Scientist: The target is a Lactococcus prophage protein: MAFNSYMEWKEAVDKIGFNDVILGVKDTLDKNTLYIQIASSKVVGADNFKFVVGYTYNVVASVENVDSRLVAQLAELLDSGLEMIGFSDTSHLYNYSGNVYIPVGSKGQAWE

The starting binder is a nanobody, numbered sequentially along its chain: QLQLVESGGGLVQAGGSLRLSCTASGFTVSMGWFRQGPGKEREFVASIRALTGTTYYADSVKGRFTISRDNAKNTLYLQMNSLKSEDTAVYYCATPKLVQSGLQYRLRWGYWGKGTRVTVSS

Where do they meet?

Colleague: Mainly on the target's helical residues K15, I16 and R69 to L77, and its strand residues L82, M84 and Y96. Every structure and binding change here is computed, not measured.

Scientist: Take R49K, L51I and G110Y in the binder. R49 touches target M1 and forms a salt bridge with E76. L51 lies against target K15, I16, Q73 and L77, with a backbone hydrogen bond to K15. G110 has no lasting contact. Is this mutant going to bind worse?

Colleague: No, far better by prediction, so it becomes the template, the design that further swaps build on. I51 adds target A12 but drops the K15 bond, K49 only grazes its partners, and Y110 makes no stable contact. Binder A50, L98 and R106 gain contacts with target E76, L82 and G81 respectively, while binder V29 leaves E76 and binder L103 loses its backbone bond to M84. Isoleucine may fit the helices better, but the swaps' contributions can't be separated.

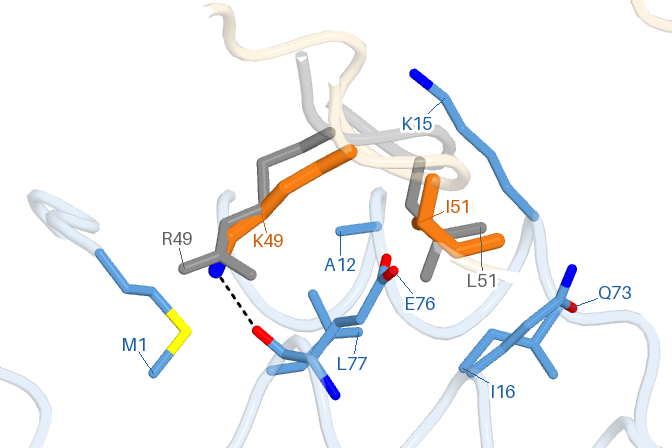
L51I and R49K near target M1, I16, E76 and L77, with old side chains gray, new ones orange and target residues blue. The close-ups each come from a single predicted structure, whose polar contacts are dashed; the text counts only contacts that most of the models share.

Scientist: I51 sits against the helices, T52 against target F3, and R106 against target G81. I51Y, T52Y and R106H: good idea or bad for binding?

Colleague: Bad idea; predicted binding drops sharply. The mutant has no reliable pose, so its contacts are unknown. Two bulky neighboring tyrosines may crowd the site.

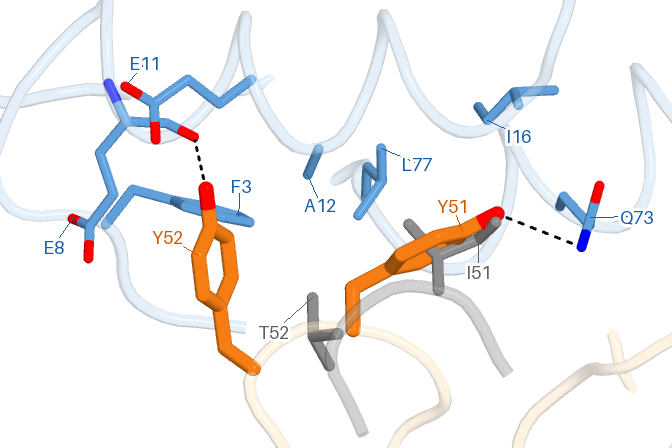
I51Y and T52Y near target F3, A12, I16 and L77.

Scientist: Now I51S, L103N and R106H, where L103 only brushes target L82 and E83, and the other two sit as before. Tell me whether this gains or loses affinity.

Colleague: It loses a great deal of predicted affinity, and can't be placed with confidence. Small, polar serine probably gives up I51's hydrophobic packing, though the other swaps may contribute.

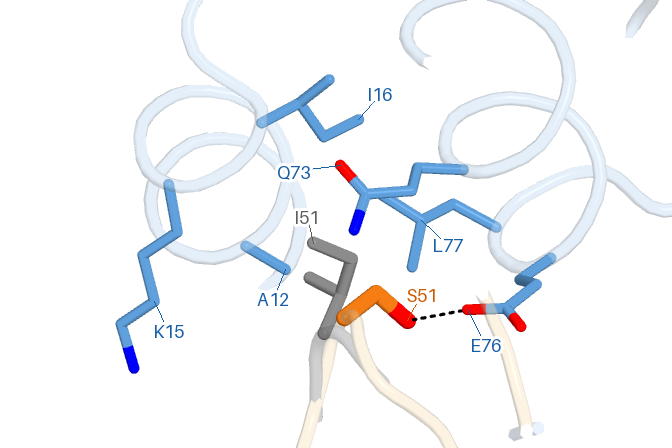
I51S near target A12, I16, Q73 and L77.

Scientist: L107 rests on target A75 and E76. Is L107Y going to bind worse?

Colleague: Yes, far worse in the prediction, with no dependable pose. Tyrosine's long, rigid side chain probably doesn't fit where leucine meets the helix.

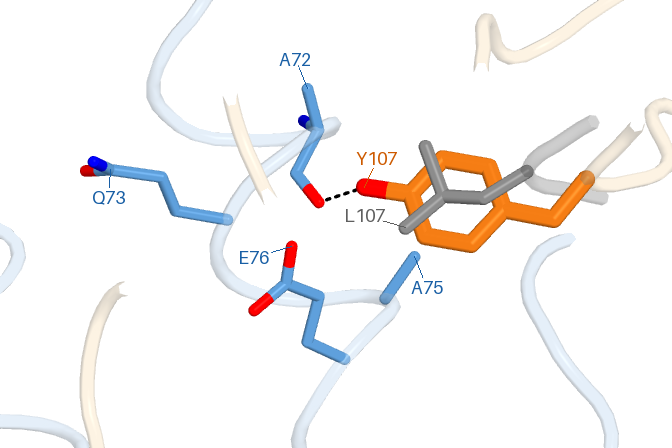
L107Y near target A72, A75 and E76.

Scientist: P96 has no stable contact with the target. Is P96K a good idea or a bad one?

Colleague: Good idea; computed affinity rises, and this becomes the template. K96 doesn't engage the target either, but I51 gains a backbone hydrogen bond to target E76. The effect looks indirect, perhaps through the shape of the long loop that starts here.

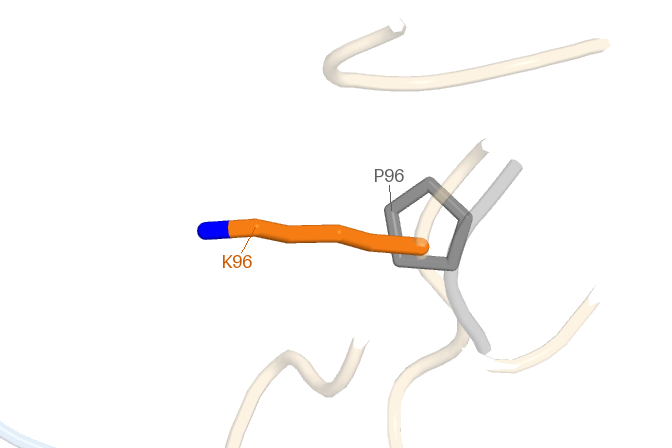
P96K, with no target residue near enough to draw.

Scientist: T52 now lies against target M1 and F3. Does T52G gain or lose affinity?

Colleague: It loses predicted affinity. G52 keeps neither contact, and I51's bond to target E76 disappears. Glycine has no side chain to pack, and its flexibility may loosen the loop.

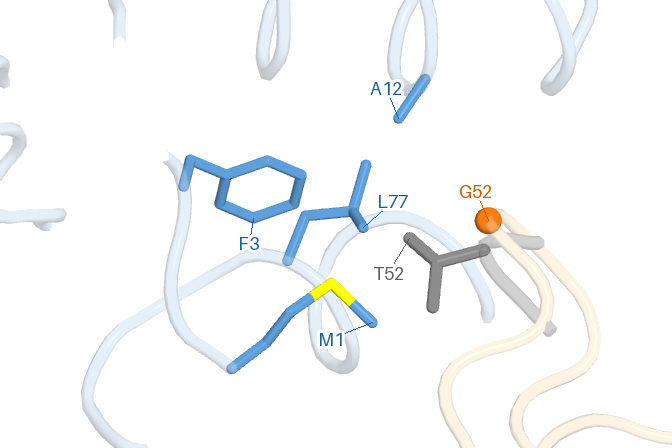
T52G near target M1 and F3.

Scientist: Y105 pairs backbones with target L82 and touches L82, M84 and Y96, while L107 covers target A75 and E76. Will Y105P with L107T bind worse?

Colleague: Yes, it's expected to be much worse, and no trustworthy pose emerges. Proline lacks the amide hydrogen used in strand pairing, and threonine offers less nonpolar surface than leucine. Either could be responsible.

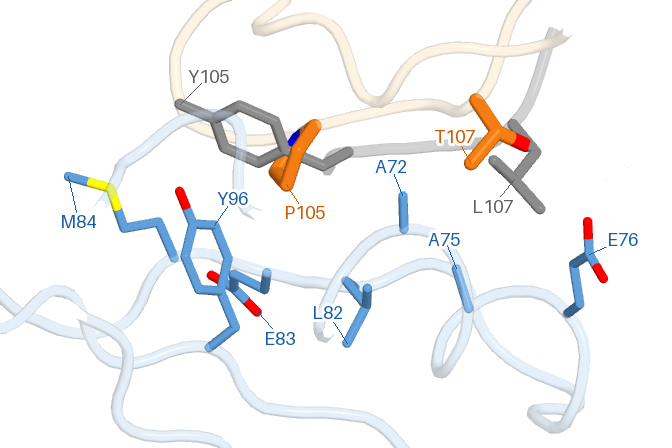
Y105P and L107T near target A75, E76, L82 and Y96.

Scientist: And Y105F alone, at that same strand contact: good idea or bad?

Colleague: Neither, really. Modelled binding holds about steady, and the template keeps Y105. F105 retains the backbone bond and all three packing partners, so the hydroxyl seems dispensable.

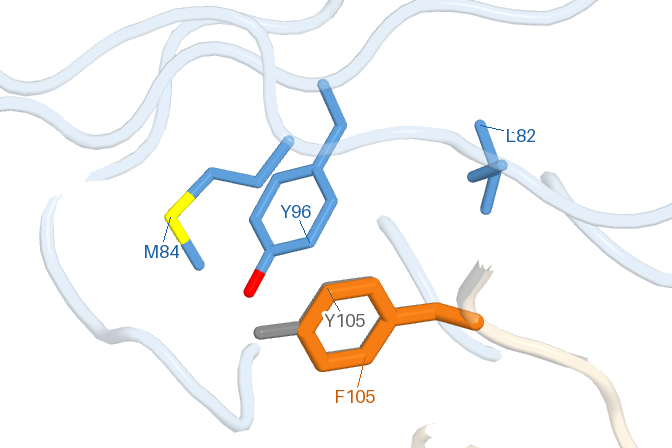
Y105F near target L82, M84 and Y96.

Scientist: V29 touches target A72 and Q73. A50 and I51 both make backbone bonds to target E76, and I51 also has its helix packing. Tell me whether V29G, A50N and I51N together gain or lose affinity.

Colleague: They lose heavily in the prediction, leaving the pose uncertain. Removing two hydrophobic side chains from the helical face is a plausible cause, though A50N could hurt too.

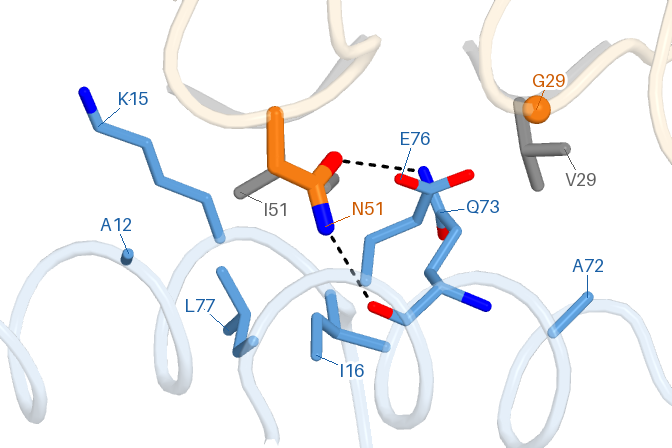
I51N and V29G near target I16, A72, Q73 and L77.

Scientist: Consider S30T, K96I and Q100R. S30 hydrogen-bonds to target E76 through both backbone and side chain, while K96 and Q100 have no lasting contacts. Is this going to bind worse?

Colleague: Yes, far worse by prediction. Yet T30 keeps both bonds, and I96 and R100 still don't engage the target. The contacts don't explain the loss.

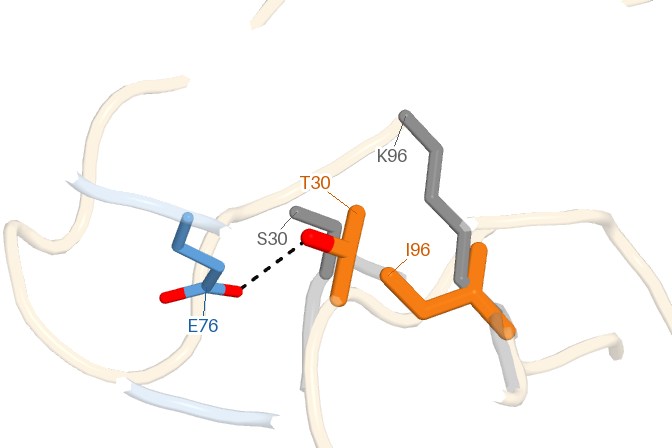
S30T and K96I, with target E76.

Scientist: What about I51L, K96P and Q104L? I51 holds the helices, K96 has no target partner, and Q104 skims target G81, L82 and E83. Good idea or bad?

Colleague: Bad idea; computed binding drops. L51 loses target A12 and shifts its backbone bond from E76 to K15. L104 settles against target G81 and E83, and binder T52 leaves target M1. Undoing the helpful P96K probably costs something, and leucine may fit less well at 51.

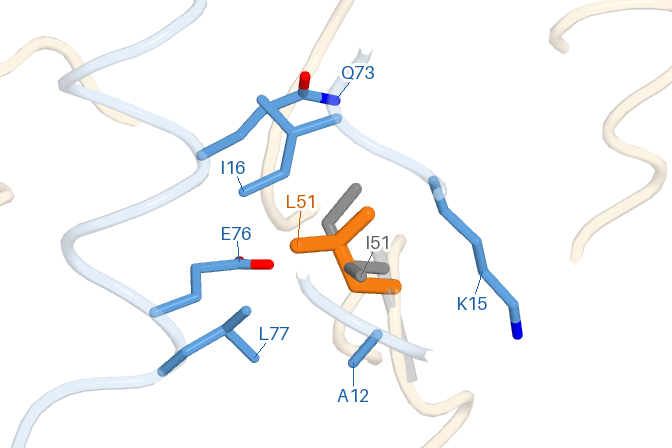
I51L near target A12, K15 and E76.

Scientist: I51 contacts target A12, K15, I16, Q73 and L77, and bonds to E76. Does I51N alone gain or lose affinity?

Colleague: It loses a lot of predicted affinity. N51 makes only glancing contact with those residues. Asparagine is close to isoleucine in size, so its polar amide is probably a poor match for this largely nonpolar patch.

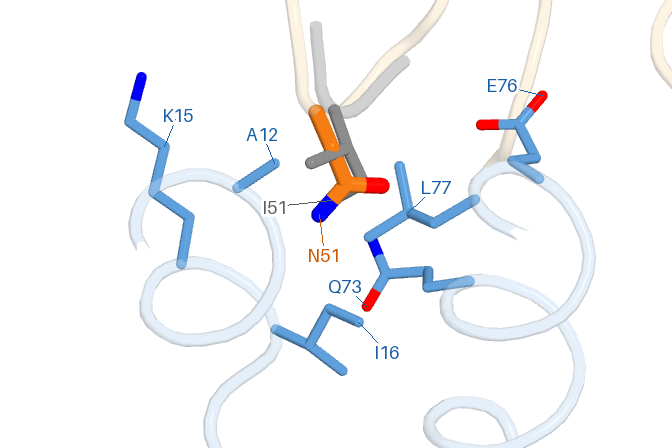
I51N near target A12, I16 and L77.

Scientist: Y56 grazes target M1, R106 grazes target S80 and G81, and L107 sits on target A75 and E76. Will the Y56R, R106K and L107F mutant bind worse?

Colleague: Yes, much worse, as modelled. R56 and K106 hold no contacts, and F107 adds target A72. Binder L98 moves from target L82 to A75, and I51 loses target K15. The ring may displace its neighbors, which would fit L107Y, but three swaps share this result.

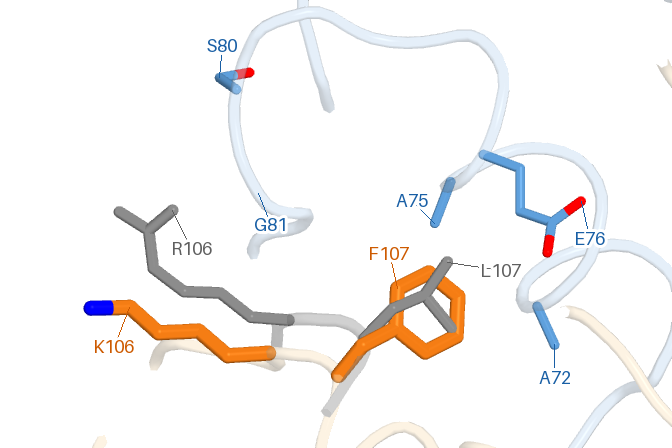
L107F and R106K near target A72, A75, E76 and G81.

Scientist: L98 nestles against target V71, A72 and L82. L98I: good idea or bad?

Colleague: Bad idea; predicted binding falls steeply. I98 keeps only target A72. Isoleucine branches nearer the backbone and apparently can't span helix and strand as leucine does.

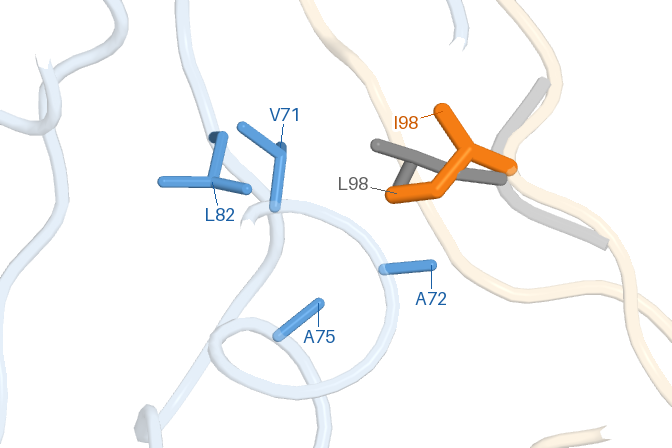
L98I near target V71, A72 and L82.

Scientist: Suppose L98I, at that bridging position, comes with F27Y and L103Y. F27 lies on target R69, and L103 brushes target L82 and E83. Is affinity gained or lost?

Colleague: Lost, by prediction. Y27 and Y103 keep their predecessors' contacts, I98 only skims target V71, A75 and L82, and binder T28 gains a backbone bond to target Q73. The loss is milder than with L98I alone, so the tyrosine swaps may partly compensate.

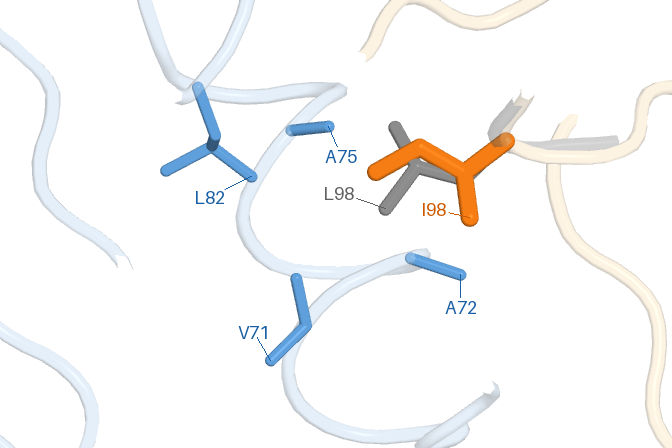
L98I near target V71, A75 and L82.

Scientist: S30 has its two bonds to target E76, and Q104 lightly touches target G81, L82 and E83. Is S30T with Q104L going to bind worse?

Colleague: No, it's predicted to bind better, and it becomes the template. T30 keeps both bonds and L104 leans on target E83, although T52 loses target M1. Leucine may cover the nonpolar stem of E83, and threonine may steady its own loop. Each swap also appears in a losing mutant, and neither is tested alone, so the credit stays with the pair.

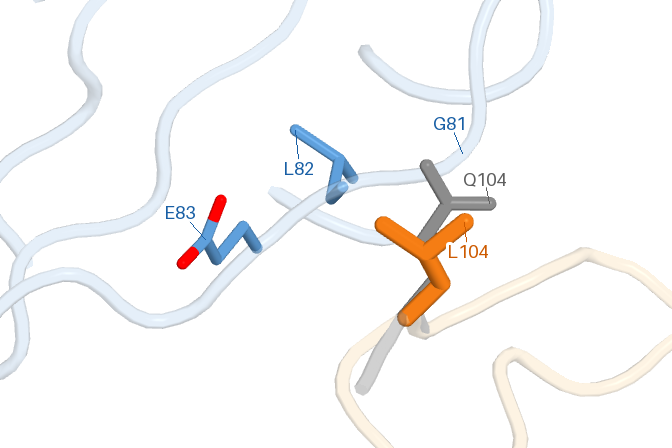
Q104L near target G81, L82 and E83.

Scientist: Which design is best overall?

Colleague: That last mutant, with R49K, L51I, G110Y, P96K, S30T and Q104L. It is predicted to bind far better than the start, with a confidently modelled interface: QLQLVESGGGLVQAGGSLRLSCTASGFTVTMGWFRQGPGKEREFVASIKAITGTTYYADSVKGRFTISRDNAKNTLYLQMNSLKSEDTAVYYCATKKLVQSGLLYRLRWYYWGKGTRVTVSS

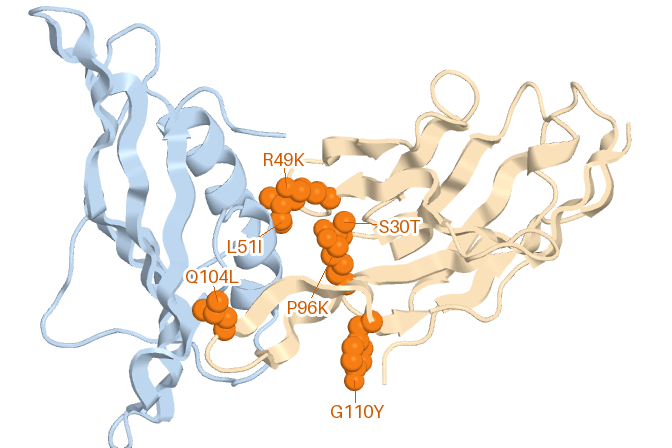
The final complex, with the target pale blue, the binder pale orange and side chains that differ from the start as orange spheres.

Scientist: So what does this target want from a binder?

Colleague: The predictions favor closely fitted hydrophobic side chains around a hydrogen-bonded center. That center is target E76, held by binder T30, K49 and the backbones of A50 and I51. Around it, they favor isoleucine at 51 against target A12, I16 and L77, leucine at 98 spanning target V71, A72 and L82, and leucine at 107 on target A75 and E76.

On the strand, they favor tyrosine or phenylalanine at 105, with its backbone paired to target L82. T52 against target F3, L104 together with T30, and K96 rather than proline also appear to help.

They argue against polar residues at 51, glycine at 52, aromatic rings at 107 and probably proline at 105. Even leucine and isoleucine shouldn't be treated as interchangeable here, since the preferred branching appears to differ between 51 and 98.